The target is a transcription factor zinc-finger domain-containing protein from Gimesia, possibly a single domain of it.

Target sequence: MFYYIEELCPICRTGLIGFRMCSDNKTIALLCDECGSVWLNFEEISVESALFPESPEYYVEQLQSSLALSTGAKWATKDEIDTAGFTNLIAGESDSISD

Starting nanobody (VHH), numbered sequentially rather than by an antibody scheme: QVQLVESGGGLVQAGGSLRLSCAASGSITNPIMMGWYRQAPGKQRELVAAIIAGGTLLYADSVKGRFTISRDNAKNTVYLQMNSLKPGDTAVYYCNLRERERGGVVDYWGQGTQVTVSS

This is the structural model for those sequences.
């Protein structure tokens, strides 16, 4: 299951921006499901605020954590999003599986 | 497959200018962005400037107003005009192409070109 915010990805203009549980199993970041762009500030979703962690691990220095499935990251569950306090940012859900 | 070839690096005095070129060859099918990263010794590679597929330009704060990225659409070539160079700009500069792929992205990298700015 994949939960996403209302804003469409400003980088690729087609991707959905989902809640990603990082490899530390604690931090939630925002990740575009198509182009791999990342946002850490949930209030500022722009081209200028985007991060572009390098494939294949998608390591983000600011988080000291990675976003790739191969590193233990995953799309966050509803419970994880709720526990983190981001329930009101959820705009929709999808069965789509990527990353 | 895509190959990226950088050129234009070198040694220059502070305040000087350089122009980097990156030519892409091969099959480019689903580009997201193309641009320049740099890496100084002991540091992580950092974004310098990029052109996003829709045409929007992106610059690191440290180079805004001094560097200009541009593209020759017909040649699959991007350029980085670097003006008012400072010793802190010394790094290996890498061309990058990010393409959309099923299940994520693929990053292509050039070999890198050294830029050295002397005081």
């Amino acid at each position: 299951m994949f939960y996403y915010i209302e804003e469409l990805c400003p980088i690729c203009r087609t991707g959905l921006i989902g809640f990603r549980m990082c490899s530390d199993n604690k931090t939630i970041a925002l990740l575009c499901d198509e182009c791999g762009s990342v946002w850490l500030n949930f209030e500022e979703i722009s081209v200028e605020s985007a991060l572009f962690p390098e494939s294949p691990e998608y390591y983000v220095e600011q988080l000291q954590s990675s976003l790739a499935l191969s590193t233990g990251a995953k799309w966050a569950t509803k419970d994880e999003i709720d526990t983190a306090g981001f329930t009101n940012l959820i705009a929709g859900e999808s069965d789509s599986i990527s990353d | 497959q895509v190959q990226l070839v950088e050129s234009g690096g070198g040694l220059v005095q502070a305040g000087g200018s350089l122009r980097l070129s990156c030519a892409a060859s091969g099959s480019i099918t689903n580009p997201i962005m193309m641009g320049w990263y740099r890496q100084a010794p002991g540091k992580q590679r950092e974004l310098v400037a990029a052109i996003i597929a829709g045409g929007t330009l992106l610059y690191a704060d440290s180079v805004k107003g001094r560097f200009t990225i541009s593209r020759d659409n017909a040649k699959n070539t991007v350029y980085l005009q670097m003006n008012s160079l400072k010793p802190g700009d010394t790094a290996v500069y890498y061309c990058n192409l990010r393409e959309r792929e099923r299940g994520g992205v693929v990053d292509y990298w050039g070999q890198g070109t050294q830029v050295t700015v002397s005081s």

Every structure and binding outcome here comes from prediction, and none has been measured.

The mutant M33W/I52V/R98Y/V105F is predicted to be severely damaging. In the starting nanobody, M33 rests on target F52, I52 on target I11 and V47, and V105 on target C35 and Y58, while R98 hydrogen-bonds to the backbone of target P53. The mutant cannot be placed reliably on the target. Introducing aromatic rings may crowd these sites, but no single mutation can be blamed, and the starting design remains the current lead.

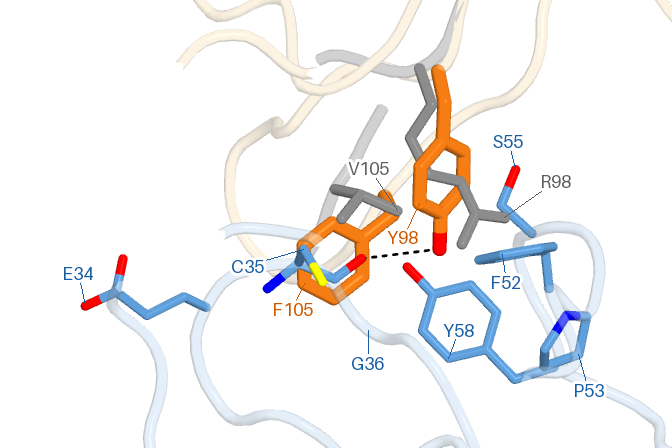
V105F and R98Y near target C35, P53 and Y58, with old side chains in gray, new ones in orange and target residues in blue. Each close-up shows one of several predicted models, with close polar atoms joined by dashes; some don't hold up in repeat predictions, and the text doesn't count them.

N30R/I52S/T56V/R100K is predicted to be helpful. In CDR2, S52 trades isoleucine's nonpolar contacts for a hydrogen bond to the backbone of target I11. V56 lies against target R13 and V47, where threonine only grazed V47, so replacing a hydroxyl with a methyl group plausibly suits this patch. In CDR3, K100 gives up arginine's salt bridge to target E34 but stays against that residue and hydrogen-bonds to the backbone of target D33. R30 just reaches target E34. The gain belongs to the set, which is carried forward as the current lead.

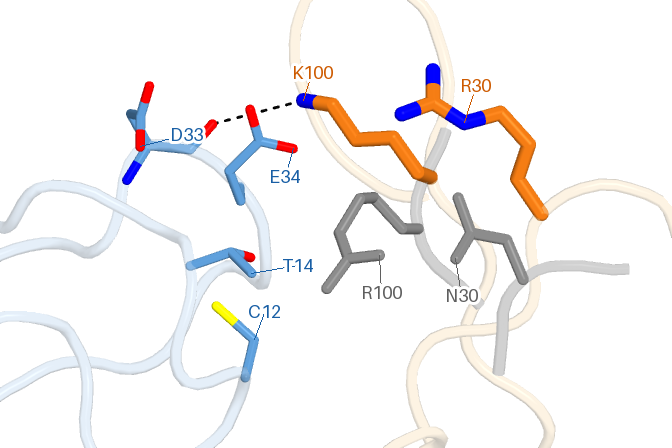
R100K and N30R with target C12, T14, D33 and E34.

With I28L/T29V/V56I/G104E, the predicted effect is harmful. Binder positions 28 and 29 have no stable target contact before or after, I56 keeps valine's partners, and E104 skims target Y58 as glycine did. The losses appear elsewhere: V105 no longer nestles against target Y58, and R98 drops a backbone hydrogen bond to target C35 while gaining contact with target F52. A side chain at 104 may disturb CDR3, since glycine allows backbone shapes that other residues resist.

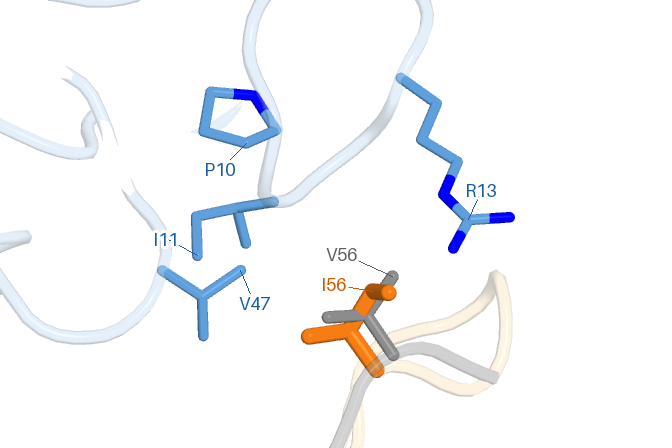
V56I beside target P10, I11, R13 and V47.

R30N/S52T/L57A/G104N is predicted to be very harmful. T52 lacks serine's hydrogen bond to target I11, and positions 30, 57 and 104 lose their faint contacts with target E34, V47 and Y58, respectively. V56 also leaves target R13, Q44 loses a hydrogen bond to target E61, and R98 loses its bond to target C35. A new salt bridge from K100 to target E34 apparently cannot offset this widespread loosening.

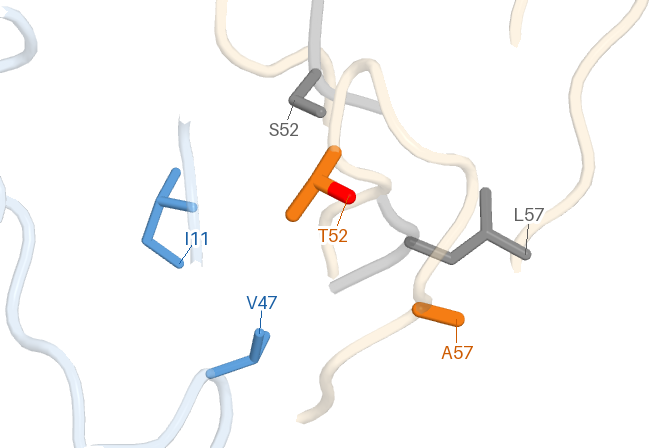
S52T and L57A next to target I11 and V47.

The combination L58D/R98L/G104E/D107E is predicted to be highly damaging, and yields no trustworthy complex. In the current lead, L58 covers target V47 and F52, a nonpolar surface likely to be a poor home for aspartate. R98 bonds to the backbones of target C35 and P53, which a leucine side chain cannot do. D107 hydrogen-bonds to both the side chain and backbone of target S55, an arrangement that longer glutamate may not fit.

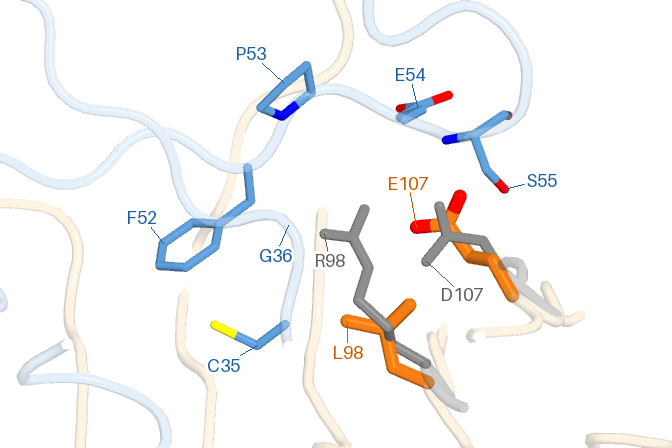
R98L and D107E, laid onto the earlier design's pose, with target C35, P53 and S55.

S52E/L57I/L58W/D107E is predicted to do serious harm. The binding mode is too uncertain to read new contacts from it. The mutations put an acid where S52 bonded to the target I11 backbone, a large ring where L58 met target V47 and F52, and a longer side chain opposite target S55. D107E keeps its charge, so any part it plays is probably geometric.

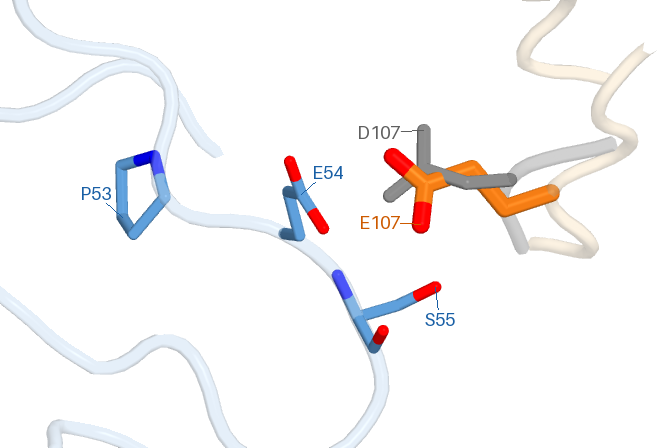
D107E, laid onto the earlier design's pose, beside target P53, E54 and S55.

I32K/L58F/G104S/V105I is predicted to be damaging. K32 keeps isoleucine's contact with target C35 and forms a salt bridge to target E34, as K100 now does too. I105 also reaches that glutamate while preserving valine's contacts. However, F58 touches target F52 without leucine's hold on target V47, and Q44 loses its hydrogen bond to target E61. Those losses may outweigh the salt bridges, which gain less when exposed to water.

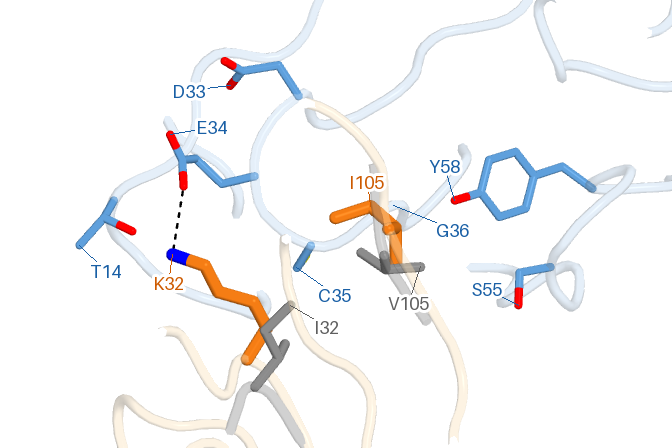
V105I and I32K around target E34, C35 and Y58.

For S52T/A53V/V56E/G104E, the prediction is harmful. CDR2 makes plausible contacts: T52 exchanges serine's hydrogen bond for packing with target I11 and V47, V53 reaches target C12 where alanine made no stable contact, and E56 forms a salt bridge with target R13. In CDR3, though, E104 drifts from target Y58, V105 loses its backbone bond to that tyrosine, and K100 loses its bond to target D33. Together with the loss of Q44's bond to target E61, this may cancel the gains.

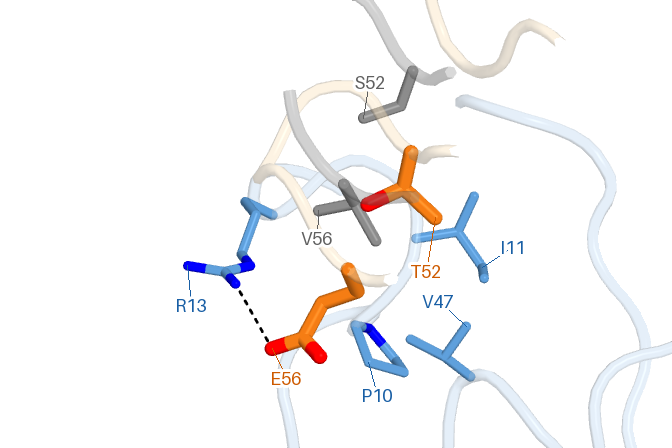
V56E and S52T facing target I11, R13 and V47.

The double mutant I32G/L58M is predicted to be strongly damaging. M58 retains leucine's contacts with target V47 and F52 and adds target I11. G32, lacking a side chain, leaves target C35, and R98 loses its hydrogen bond to the same residue. Lost support around that cysteine is the likelier explanation, although methionine's flexibility could also carry a cost.

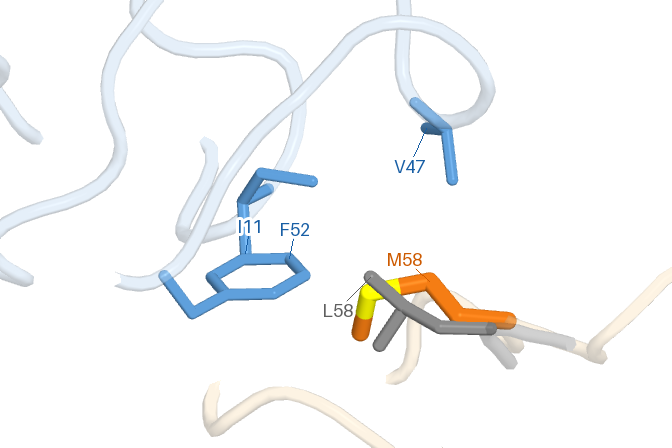
L58M among target I11, V47 and F52.

S52W/L58W is predicted to be markedly harmful. W52 replaces serine's hydrogen bond with contacts across target I11, C35 and F52. W58 keeps leucine's partners and bonds to the backbone of target V47. Meanwhile, binder M33 loses contact with target F52, suggesting that the large rings displace existing packing instead of filling empty space.

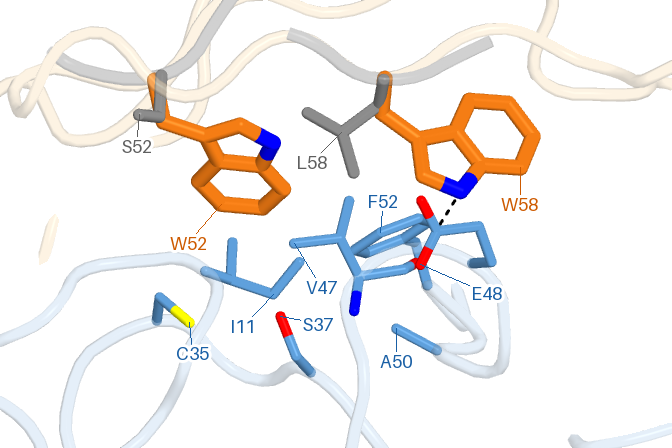
L58W and S52W with target I11, C35, V47 and F52.

R98L/G104V is predicted to be very damaging, with no dependable placement on the target. Leucine removes the guanidinium group available for bonding to the backbones of target C35 and P53. Valine puts a branched, restrictive residue where glycine lightly brushed target Y58. Either could unsettle CDR3.

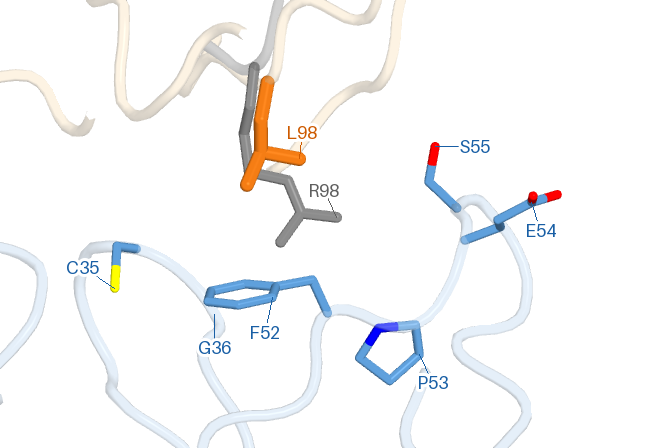
R98L near target C35, G36, F52 and P53.

S52T/V56I is predicted to be tolerated, performing about as well as the current lead without replacing it. T52 loses serine's hydrogen bond and only grazes target I11, while I56 adds that residue to valine's contacts with target R13 and V47. The changes may offset each other, or both may be minor. Either way, neither looks sufficient to explain the earlier setbacks that included it.

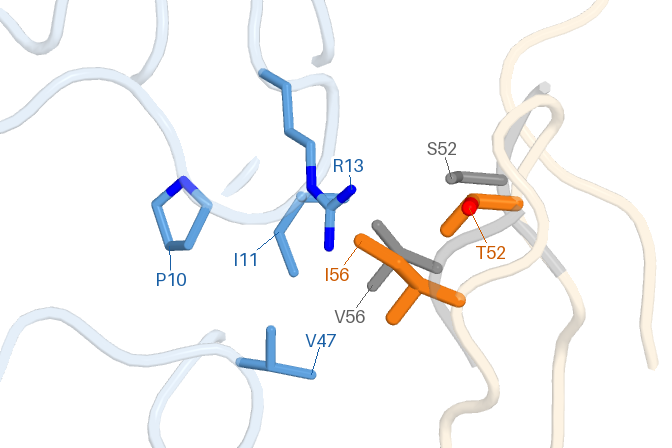
V56I and S52T alongside target I11, R13 and V47.

The effect of M33R/S52G/G104L/D107N is predicted to be severely harmful, and the model settles on no credible complex. Arginine brings a charge to where methionine met the ring of target F52, and G52 has no hydroxyl to offer target I11. Asparagine is about the size of aspartate, but turns an accepting oxygen into a donor group, which may spoil the bonding to target S55.

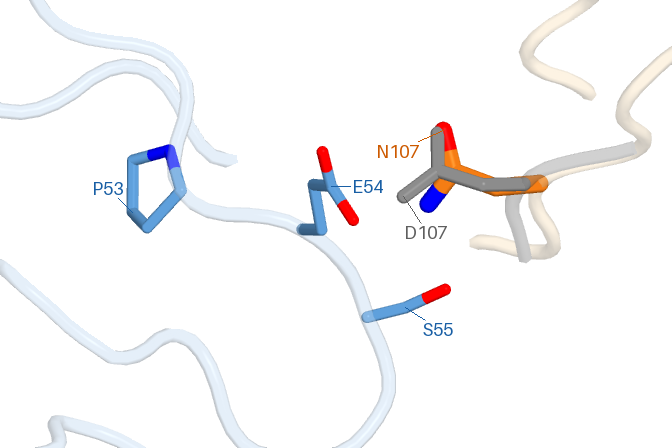
D107N, laid onto the earlier design's pose, with target P53, E54 and S55.

L58Y/D107R is predicted to be heavily damaging. Its orientation on the target is unresolved, so only the old contacts offer clues. Tyrosine is bulkier than the leucine that fitted against target V47 and F52. Arginine could in principle pair with nearby target E54, but its side chain cannot accept hydrogen bonds from target S55 as aspartate can.

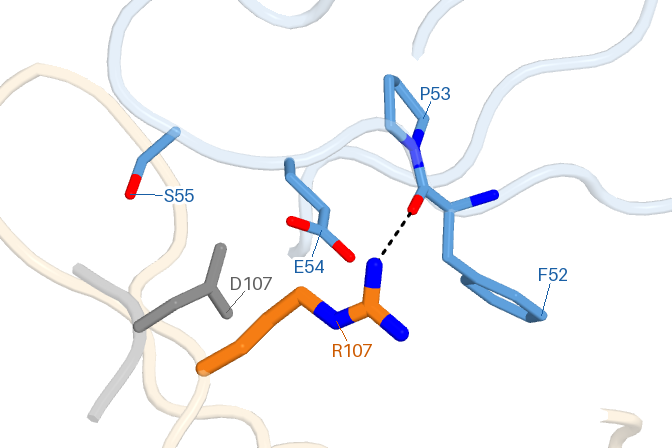
D107R by target F52, P53, E54 and S55.

I32F/S52I/V56D/G104Q is predicted to be very harmful and gives no convincing bound structure. Phenylalanine adds bulk where I32 met target C35, and position 52 returns to isoleucine, which lacks serine's hydroxyl. Aspartate at 56 might complement target R13, but valine also lay against nonpolar target V47. Which mutation matters most is unclear.

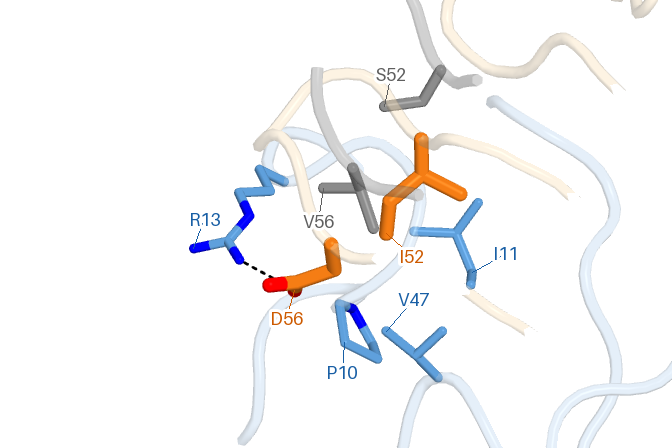
V56D and S52I near target I11, R13 and V47.

Mutant V56F/L57M/L58Y/K100H is predicted to be deeply damaging, and its docking is unreliable. Rings at both 56 and 58 may crowd target V47, which valine and leucine shared comfortably. Histidine is shorter than lysine and mostly uncharged, so it may be less suited to reaching target D33 and E34.

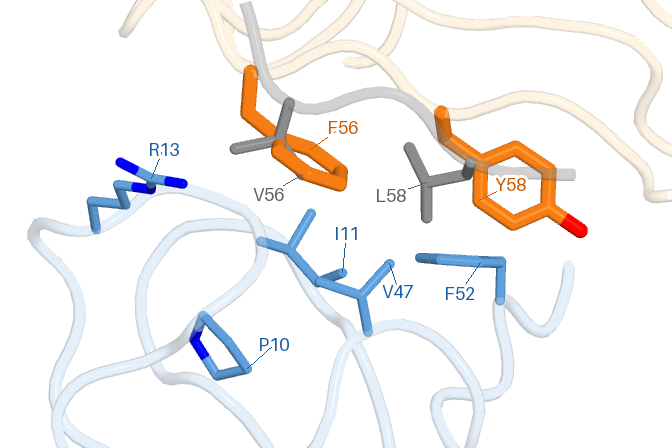
V56F and L58Y around target R13, V47 and F52.

L57W/R98Y is predicted to cause major harm, again without a believable complex. L57 had only a glancing contact with target V47, whereas R98 bonded to the target backbone at C35 and P53. Tyrosine probably cannot reproduce arginine's reach and spread of donors. That fits the earlier replacements at 98, though tryptophan may contribute.

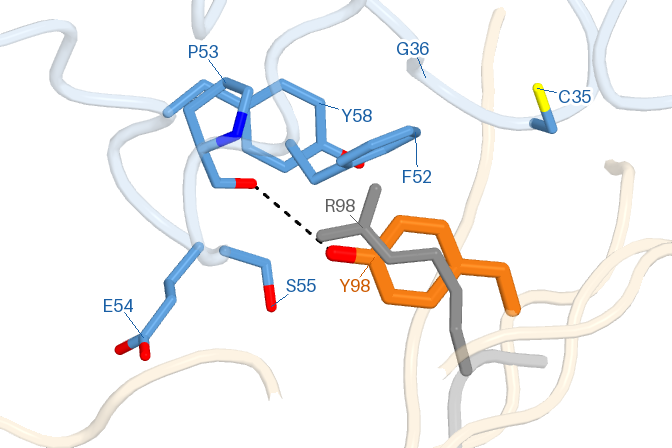
R98Y with target C35, F52, P53 and S55.

L58Y/K100S is predicted to be harmful. The binder's new Y58 keeps leucine's contacts with target V47 and F52, so tyrosine can be accommodated here. S100 bonds to the backbone of target E34, but gives up lysine's packing with that residue and its bond to target D33. Q44 also loses its bond to target E61. Losing a long, positive side chain beside the acidic pair may be part of the cost.

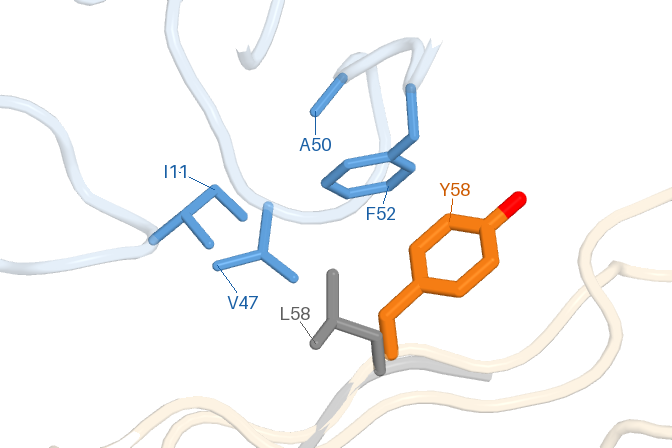
L58Y beside target I11, V47, A50 and F52.

I32L/A53V is predicted to be advantageous. L32 preserves isoleucine's contact with target C35, and V53 reaches target C12, which alanine did not engage. S52 and V56 both gain packing with target I11. The modest extra nonpolar bulk seems to seat CDR2 more snugly, although the two mutations cannot be separated. A53V made the same contact in an earlier, harmful mutant, so its companions evidently matter. Both mutations are kept in the current lead.

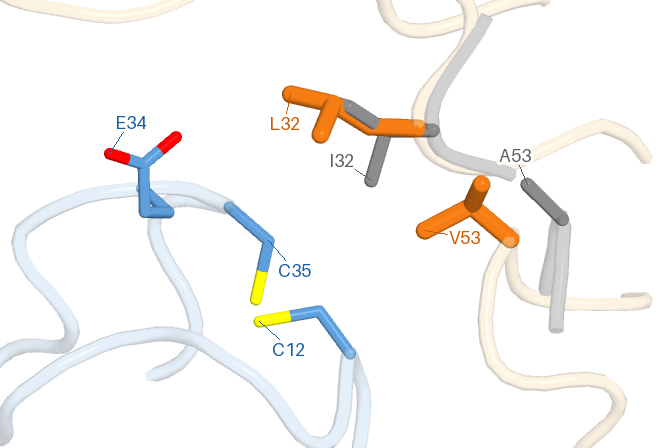
I32L and A53V with target C12, E34 and C35.

This last lead is the best design overall, carrying N30R/I32L/I52S/A53V/T56V/R100K. It is predicted to be far better than the starting nanobody, and its interface is modelled with confidence.

Final sequence: QVQLVESGGGLVQAGGSLRLSCAASGSITRPLMMGWYRQAPGKQRELVAAISVGGVLLYADSVKGRFTISRDNAKNTVYLQMNSLKPGDTAVYYCNLREKERGGVVDYWGQGTQVTVSS

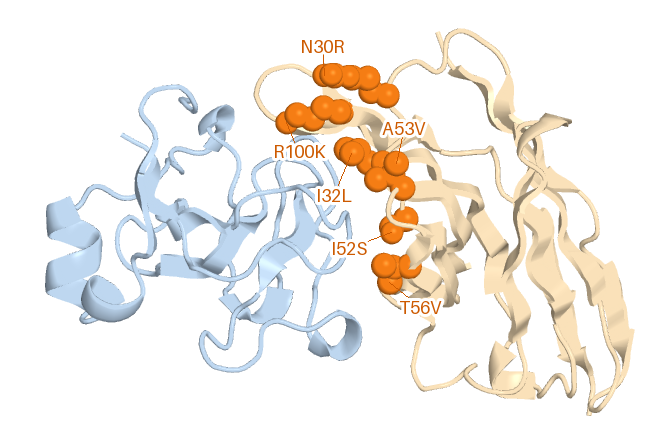
The whole final complex, with the target in pale blue, the binder in pale orange and side chains that differ from the start as orange spheres.

The predictions favor moderately sized nonpolar side chains over the target's hydrophobic surface. Binder L32 and V105 cover target C35, with V105 also meeting target Y58. Binder M33, L47 and L58 gather around target F52. In CDR2, V53 meets target C12, and valine or isoleucine at 56 spans target I11, R13 and V47. A small hydroxyl-bearing residue suits position 52, where serine bonds to the target I11 backbone and threonine is tolerated alongside V56I.

They also favor specific hydrogen bonds, many of them to the target backbone: binder R98 to target C35 and P53, K100 to target D33, D107 to target S55, and the backbones of G54 and V105 to target R13 and Y58. The framework contributes too, with Q44 bonding to target E61 and R45 and W109 engaging target E54.

The predictions disfavor replacing binder M33, L58, R98, G104 or D107, removing the side chain at 32, and adding aromatic bulk to CDR2. Every mutant that does so fares worse, although each carries several mutations, which leaves individual blame uncertain. Extra salt bridges to target E34 or R13 rescue none of the mutants that form them. The modelled interface does best with small adjustments to packing that leave the CDR3 hydrogen bonds intact.